# Refining a nanobody against a flavin reductase

The surface that the nanobody covered on this flavin reductase from Halobacteriales was built from helices, strands and loops. It combined aromatic and sulfur-containing side chains with exposed backbone and many acidic residues. All structures and binding effects described here were computed, and none was measured.

Target sequence: MSVDGDTFRRIMGNFATGCTVMTLPGEEPHGMTANAVSSVSLDPPLVLVCVDHETECYERLSGDTDSYCLNVLAADQQDLGDHFANIVELDDDPFETRPTRTEATGAPIFEESLAYIDCTVDAAHEAGDHTIYVGHVEATADLNPEKDPILFFRGQWERMDEE

Starting nanobody: EVQLVESGGGLVKPGGSLRLSCAASGRSLSDYLTAWFRQAPGKEREFVSAIGRSGTIYYADSVKGRFTISRDNAKNSLYLQMNSLRAEDTAVYYCAAVEYGWGSMSRHALFYWGQGTLVTVSS

The predicted pose of the binder on its target:
């Protein structure tokens, strides 16, 4: 007997997280909203992201793409999170209209984010219906440390309580 | 769990107006991002408008300035006011409540759909 998938997803929702937009470099840059992210190591500096096999990110990372950036979202970036989660459609392409730059890998960095973690793929570990992409951090910095994070809890966006 | 029932569709001439309603039961709409989608014959379902839990409002480019989304939490209802209707607005309109997935969020979102209401814009 295996754990019911809907139950498992609901229980994992109790593990409150921040959220990222994972971006990939290329002539046609791509982004995907993801919160299955963790630090892994300080020396060497490693992170991980878990990527579903039925996503464009997986298709690219299993092919020619060997890098990604994790854009740590601020509370005022819910619309970006909804766009790259394919929940809503923004008026125009965020890669063309939002302030962006690149650092080490060519993956787009959304400058309005809290921070970025720009990585080359160090290892890929297939695990069920996902692959764990361990990233070696090539560049990382705070962008807007004064902003609050956007939070994710029980299947919905949440915010820090400032009052 | 949440159940959604749309109403207010019908036949209208170009330039006319309709107001769609979506009544929810089982759960409060205030707990969800709630949205309108539409599907024209032979096309894929497309985003129209959404209102988030915090009140953030989104519109597709094709409807911006003509359509207005609103939510009445006391009546547990979502609305779409459609003005300046055009032939290309003809579609079945669906109300949705969204529960985001964990991990690769776009892949695992749960949409709770209504049955749809037909809007026909024709002279």
């Amino acid at each position: 007997m295996s754990v019911d998938g809907d139950t498992f997803r609901r229980i994992m929702g109790n593990f409150a997280t921040g959220c990222t937009v994972m971006t990939l470099p290329g002539e046609e840059p791509h982004g995907m909203t993801a919160n299955a992210v963790s630090s892994v190591s300080l020396d060497p500096p490693l992170v991980l992201v878990c990527v579903d096999h039925e996503t464009e990110c997986y298709e690219r990372l299993s092919g020619d793409t060997d890098s990604y950036c994790l854009n740590v979202l601020a509370a005022d970036q819910q619309d970006l999170g909804d766009h790259f989660a394919n929940i809503v459609e923004l008026d125009d392409d965020p890669f063309e209209t939002r302030p962006t730059r690149t650092e080490a890998t060519g993956a787009p960095i959304f400058e309005e984010s809290l921070a970025y973690i720009d990585c080359t793929v160090d290892a890929a570990h297939e695990a069920g219906d996902h692959t764990i992409y361990v990233g070696h951090v090539e560049a990382t910095a705070d962008l807007n440390p004064e902003k609050d994070p956007i939070l994710f809890f029980r299947g919905q966006w949440e915010r820090m309580d400032e009052e | 769990e949440v159940q959604l029932v749309e109403s207010g569709g019908g036949l209208v001439k170009p330039g006319g107006s309709l107001r769609l309603s979506c009544a929810a039961s089982g759960r409060s709409l205030s707990d969800y991002l709630t949205a309108w989608f539409r599907q024209a014959p032979g096309k894929e379902r497309e985003f129209v408008s959404a209102i988030g839990r915090s009140g953030t409002i989104y519109y597709a480019d094709s409807v911006k300035g003509r359509f207005t989304i609103s939510r009445d939490n006391a009546k547990n209802s979502l609305y779409l006011q459609m003005n300046s209707l055009r032939a290309e607005d003809t579609a079945v309109y669906y109300c949705a409540a969204v529960e985001y997935g964990w991990g690769s969020m776009s892949r695992h979102a749960l949409f709770y759909w209504g049955q749809g209401t037909l809007v026909t814009v024709s002279s």

Residues are numbered sequentially along each chain, without an antibody scheme. Of the binder's three recognition loops, CDR3 made most of the contacts, reaching from target Arg9 and Asp52 to Phe152 and Trp157. CDR1 met target Gln156, CDR2 reached Asp82 and Glu158, and the framework lay against Val88 and Asp91.

Each mutant was made from the best design so far, the incumbent, and compared with it. Replacements were carried forward only when the mutant became the new incumbent.

## 1. Leu110 to Lys

Leu110 in CDR3 rested against target Arg9. Replacing it with Lys had no appreciable effect on predicted binding. The lysine only grazed target Asp6 and Arg9, while the backbone of binder Glu99 gained a hydrogen bond to Arg9. Loss and gain may have cancelled.

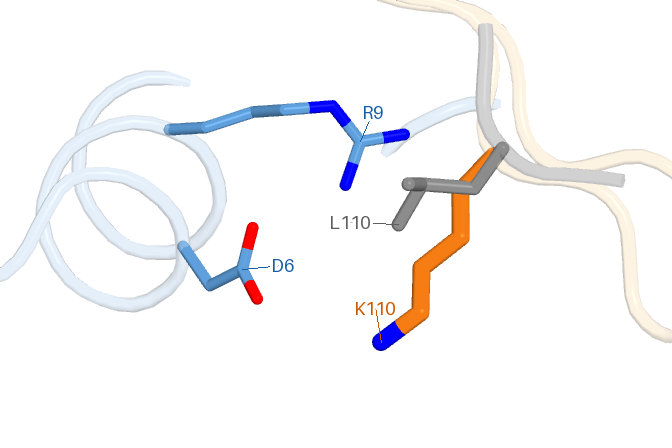
Leu110 to Lys near target Asp6 and Arg9, with the old side chain gray, the new one orange and target residues blue. Each close-up shows one of several predicted models, with close polar atoms joined by dashes; the description keeps to bonds found in a majority of the models.

## 2. Val98 to Trp

Val98 in CDR3 touched target Ile87, and its backbone hydrogen-bonded to Gln156. Predicted binding for the Trp mutant was weaker than for the incumbent. The complex could not be modelled reliably, but the indole may have been too large for a site that held valine.

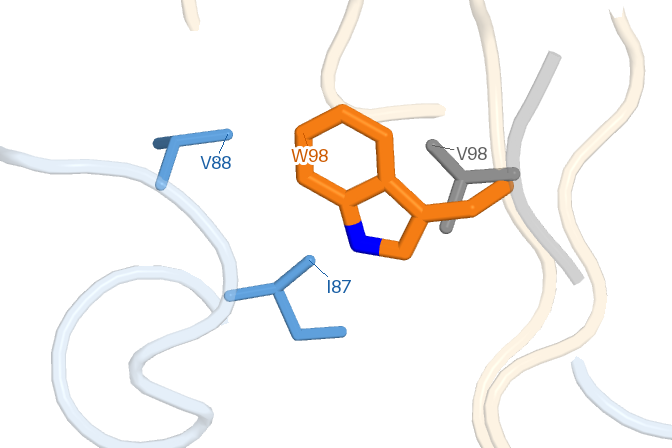
Val98 to Trp beside target Ile87 and Val88.

## 3. Asp31 to His and Ser104 to Thr

The backbone of Asp31 in CDR1 hydrogen-bonded to target Gln156. Ser104 in CDR3 touched target Met32 and bonded to the backbone of Asp52. With His and Thr swapped in, the nanobody was predicted to bind much like the incumbent.

Thr104 added packing against target Asp52 and a hydrogen bond to the Cys50 backbone. However, His31 scarcely reached target Gln156, and binder Tyr100 lost its packing there, perhaps offsetting those gains.

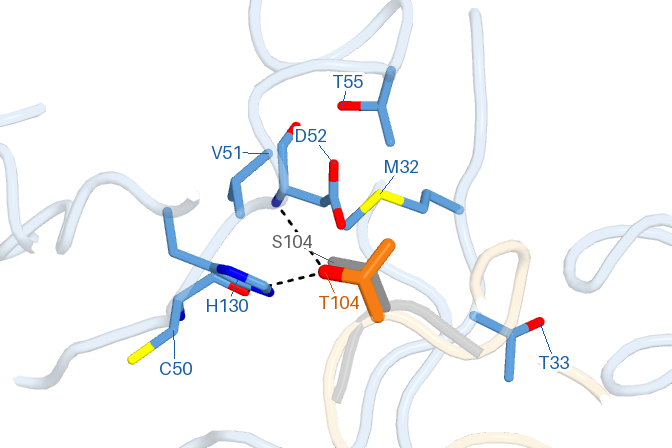
Ser104 to Thr among target residues including Met32, Cys50 and Asp52.

## 4. Ser54 to Asp and His108 to Tyr

Ser54 in CDR2 brushed target Gln78. His108 in CDR3 hydrogen-bonded to target Asp52 and, through its backbone, to Arg9. Replacing them with Asp and Tyr left predicted binding about the same.

Asp54 formed a salt bridge with target Arg159, but Tyr108 lost the histidine's hydrogen bonds, and binder Tyr100 and Trp102 lost some packing. The new charge pair may have compensated for a looser CDR3.

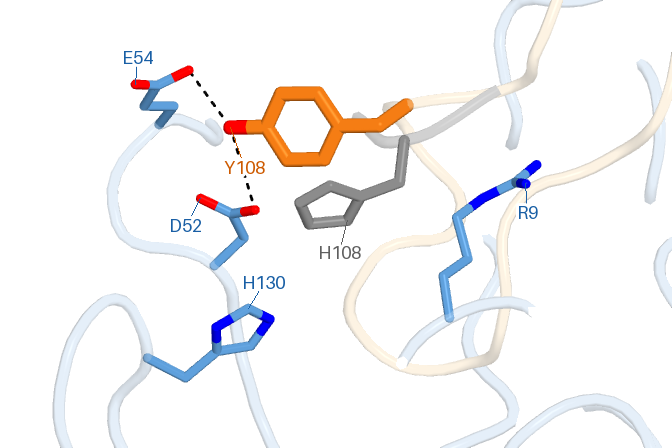
His108 to Tyr with target Arg9, Asp52, Glu54 and His130.

## 5. Glu99 to Tyr and Gly101 to Trp

In CDR3, Glu99 lightly touched target Gly155 and Gln156, and Gly101 just reached Phe152. Computed binding for the mutant carrying Tyr and Trp fell below that of the incumbent. No dependable arrangement emerged. Added bulk or the loss of glycine's flexibility could have distorted the loop, but neither replacement was tested alone.

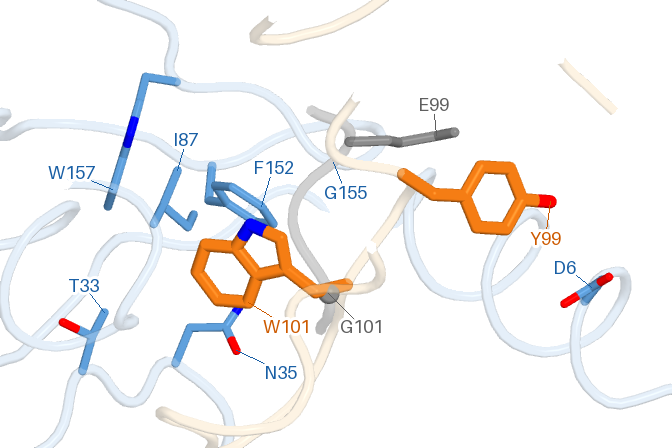
Glu99 to Tyr and Gly101 to Trp near target residues including Asn35, Phe152 and Gly155.

## 6. Asp31 to Thr and Tyr100 to Leu

Asp31 bonded through its backbone to target Gln156. Tyr100 in CDR3 hydrogen-bonded to target Asp82 and Trp157, paired its backbone with that of Gly155, and nestled among these residues, Ile87, Phe152 and Gln156. With Thr and Leu in their places, the nanobody ended up a weaker predicted binder.

Its placement on the target was uncertain. Leucine lacks tyrosine's ring and hydroxyl, a plausible cause, although Thr31 may have contributed.

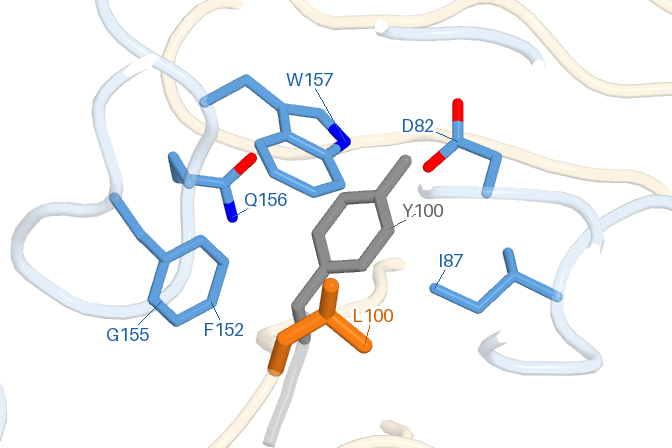
Tyr100 to Leu among target residues including Asp82, Phe152 and Trp157.

## 7. Gly103 to Gln and Ala109 to Trp

In CDR3, the backbone of Gly103 hydrogen-bonded to target Asn35, while Ala109 skimmed Ile87. Introducing Gln and Trp weakened predicted binding and gave no trustworthy model of the contacts. A side chain at position 103 might have blocked the close backbone approach, or the tryptophan might have crowded the interface.

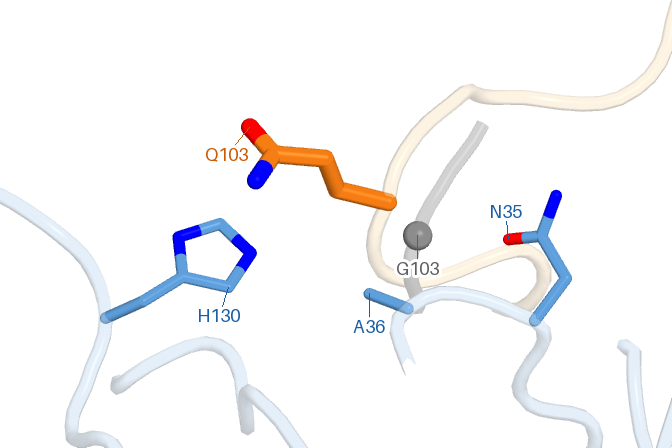
Gly103 to Gln beside target Asn35, Ala36 and His130.

## 8. Ser54 to Thr

Ser54 made only glancing contact with target Gln78. Predicted binding for the Thr mutant was stronger than for the incumbent, which it replaced.

Thr54 hydrogen-bonded to target Gln78 and lay against Trp157, Glu158 and Arg159. Binder Thr56 also gained a bond to Gln78, although binder Leu33 and Phe111 lost their packing against target Ile87. Threonine keeps a hydroxyl and adds a methyl group, which probably filled space and oriented the hydrogen bond.

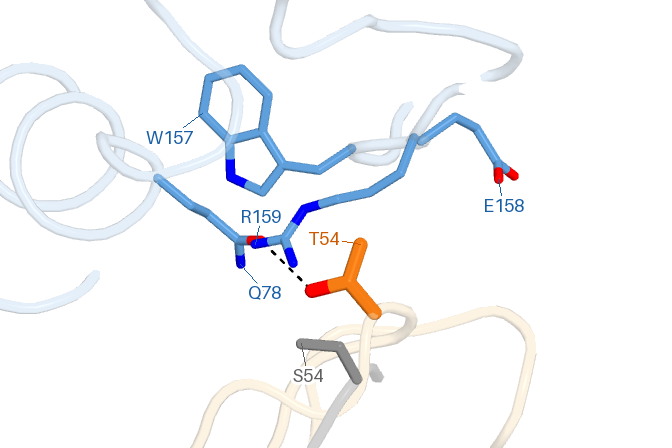
Ser54 to Thr with target Gln78, Trp157, Glu158 and Arg159.

## 9. Arg53 to Lys

Arg53 in CDR2 lay against target Gln156 and Glu158, forming a salt bridge with the latter. Swapping in Lys gave a stronger predicted binder, which became the incumbent. Lysine kept the same contacts, and binder Asp31 lost its backbone bond to target Gln156, so the contacts did not explain the gain.

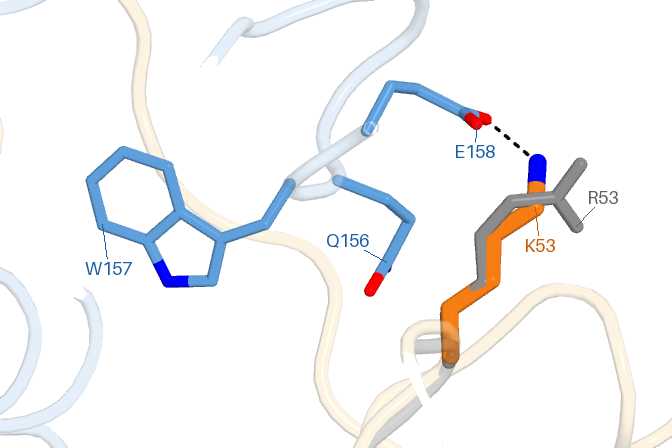
Arg53 to Lys beside target Gln156, Trp157 and Glu158.

## 10. His108 to Tyr

His108 still bonded to target Asp52 and, through its backbone, to Arg9. Replacement with Tyr, this time alone, weakened predicted binding.

Tyr108 touched and hydrogen-bonded to Asp52, but the Arg9 bond disappeared, as did the packing of binder Ser104 against Asp52. The larger ring probably shifted the loop, a cost that Asp54 may have masked in mutant 4.

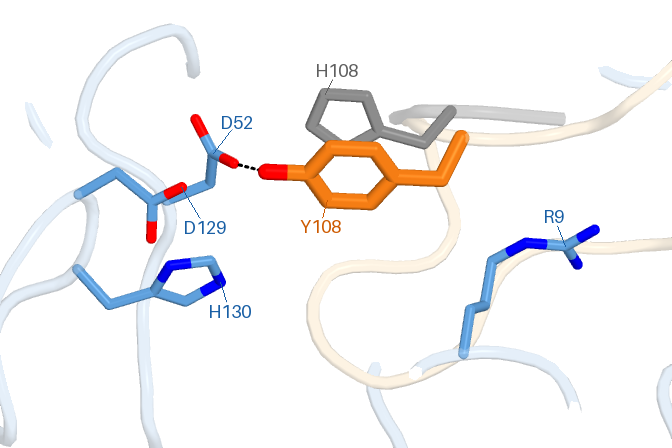
His108 to Tyr with target Arg9, Asp52, Asp129 and His130.

## 11. Leu33 to Val and Tyr100 to Thr

Leu33 in CDR1 now bonded through its backbone to target Gln156, and Tyr100 retained its network around target Asp82 and Trp157. Predicted binding for the mutant with Val and Thr was far weaker than for the incumbent. It could not be placed with confidence. Threonine was probably too short to stand in for tyrosine, but this mutant could not separate the two replacements.

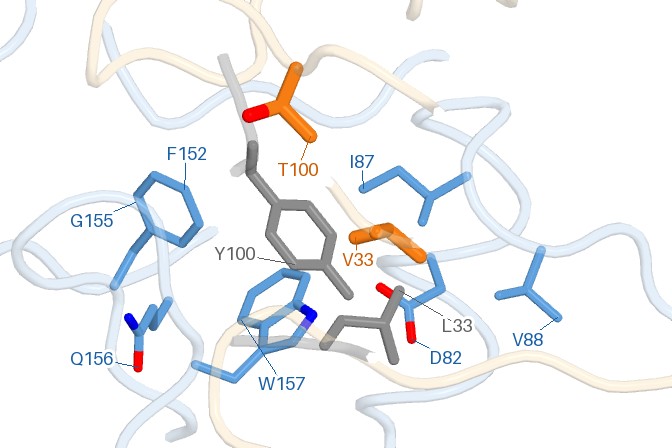
Leu33 to Val and Tyr100 to Thr near target residues including Asp82, Ile87, Gln156 and Trp157.

## 12. Tyr100 to Met

Tyr100 combined broad packing with hydrogen bonds to target Asp82 and Trp157. With Met as the sole replacement, the nanobody ended up a far weaker predicted binder.

Methionine preserved most of the packing and the backbone bond to target Gly155, but lost the side-chain hydrogen bonds and the contact with Asp82. Elsewhere, binder Thr56 lost its bond to target Gln78, and binder Leu33 regained contact with Ile87. Hydrophobic packing apparently could not substitute for a hydroxyl held on a rigid ring.

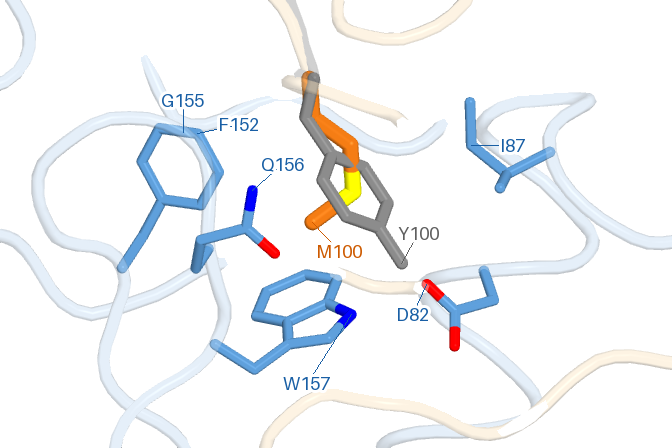
Tyr100 to Met among target residues including Asp82, Ile87, Phe152 and Trp157.

## 13. Arg107 to Lys and Leu110 to Lys

Arg107 in CDR3 formed a salt bridge with target Asp52 and lay along Asp52, Glu54 and Thr55. Leu110 by now had no persistent target contact. Replacing both with Lys improved predicted binding, and this mutant became the incumbent.

Lys107 gave up Asp52, stayed against Glu54 and Thr55, and hydrogen-bonded to the Glu54 backbone. Lys110 formed a salt bridge with target Asp6 and leaned on Arg9. The backbone of binder Tyr100 gained a bond to Arg9, and binder Ser106 shifted from target Ala85 to Met32. Since Lys110 alone had been neutral in the starting design, its salt bridge may have depended on Lys107 or on the intervening replacements.

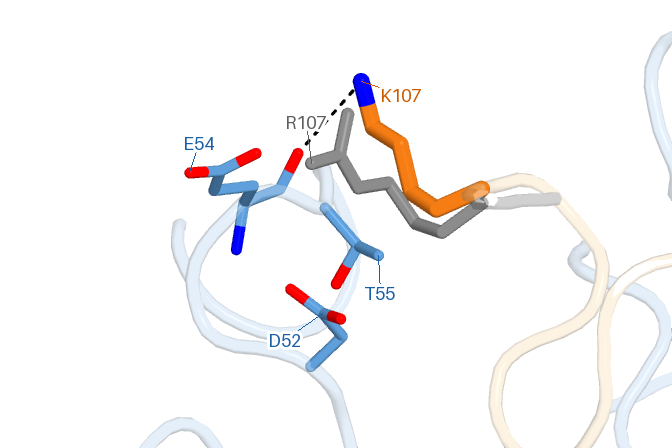
Arg107 to Lys beside target Asp52, Glu54 and Thr55.

## 14. Leu33 to Val

Leu33 engaged target Gln156 through a backbone hydrogen bond. Computed binding for the Val mutant was far below that of the incumbent, and no reliable complex emerged. A backbone contact did not explain such sensitivity to the side chain. Leucine may have supported the binder's own loops in a way that the shorter, β-branched valine could not.

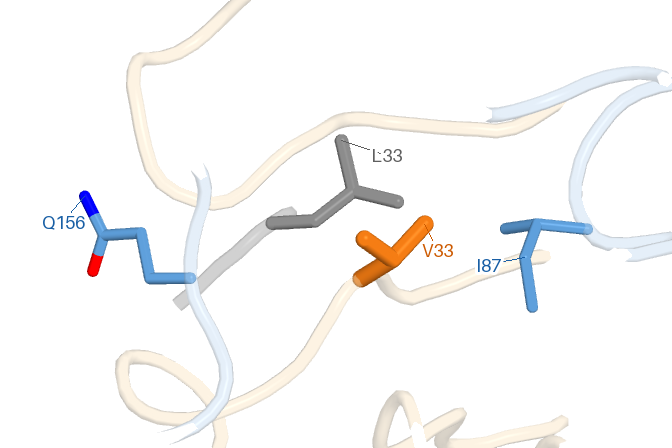
Leu33 to Val near target Ile87 and Gln156.

## 15. Thr54 to Asp

Thr54 hydrogen-bonded to target Gln78 and fitted against Trp157, Glu158 and Arg159. Swapping in Asp produced a far weaker predicted binder.

Asp54 exchanged these contacts for a salt bridge with Arg159. Binder Lys53 lost its packing against target Gln156 and Glu158, and binder Leu33 its bond to Gln156, although new packing appeared at target Ile87, Leu90 and Asp91. Aspartate had been tolerated in mutant 4, where it displaced a barely engaged serine, so the penalty here probably reflected the loss of threonine's fit.

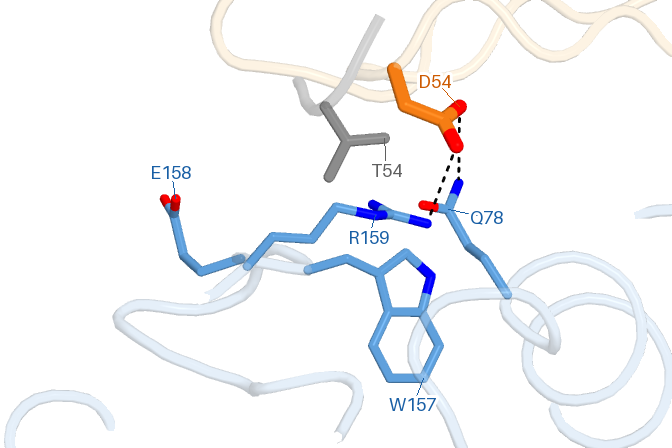
Thr54 to Asp with target Gln78, Trp157, Glu158 and Arg159.

## The final design and the target's preferences

The best design was mutant 13, carrying Arg53 to Lys, Ser54 to Thr, Arg107 to Lys and Leu110 to Lys. It was predicted to bind far better than the starting nanobody, with moderate confidence in the modelled interface.

Final nanobody: EVQLVESGGGLVKPGGSLRLSCAASGRSLSDYLTAWFRQAPGKEREFVSAIGKTGTIYYADSVKGRFTISRDNAKNSLYLQMNSLRAEDTAVYYCAAVEYGWGSMSKHAKFYWGQGTLVTVSS

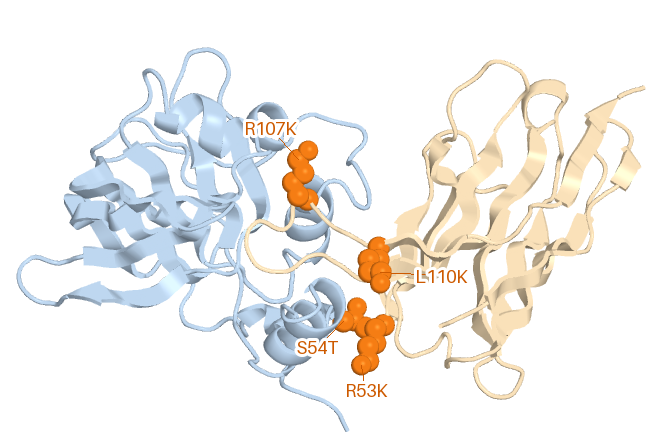
The final complex, with the target pale blue, the binder pale orange and the side chains that differ from the start as orange spheres.

The predictions favored an interface centered on CDR3, with Tyr100 offering its ring and hydroxyl to the site around target Asp82, Phe152 and Trp157. Binder Trp102 and Met105 supplied neighboring hydrophobic contacts, though neither was varied. Histidine was preferred to tyrosine at binder position 108, and lysines at 107 and 110, taken together, suited the acidic surface near target Glu54 and Asp6. In CDR2, the predictions favored Lys53 opposite target Glu158 and a small, neutral Thr54 beside target Gln78. In CDR1, they favored keeping Leu33.

The clearest replacements to avoid were Val at binder position 33, Asp in place of Thr54, and nonaromatic residues at 100. Every mutant that introduced tryptophan into CDR3, at 98, 101 or 109, also fared worse, though only position 98 was tested alone, and the mutants that removed Gly101 or Gly103 were among these. Overall, the predictions favored modest adjustments of shape and charge around a preserved aromatic center.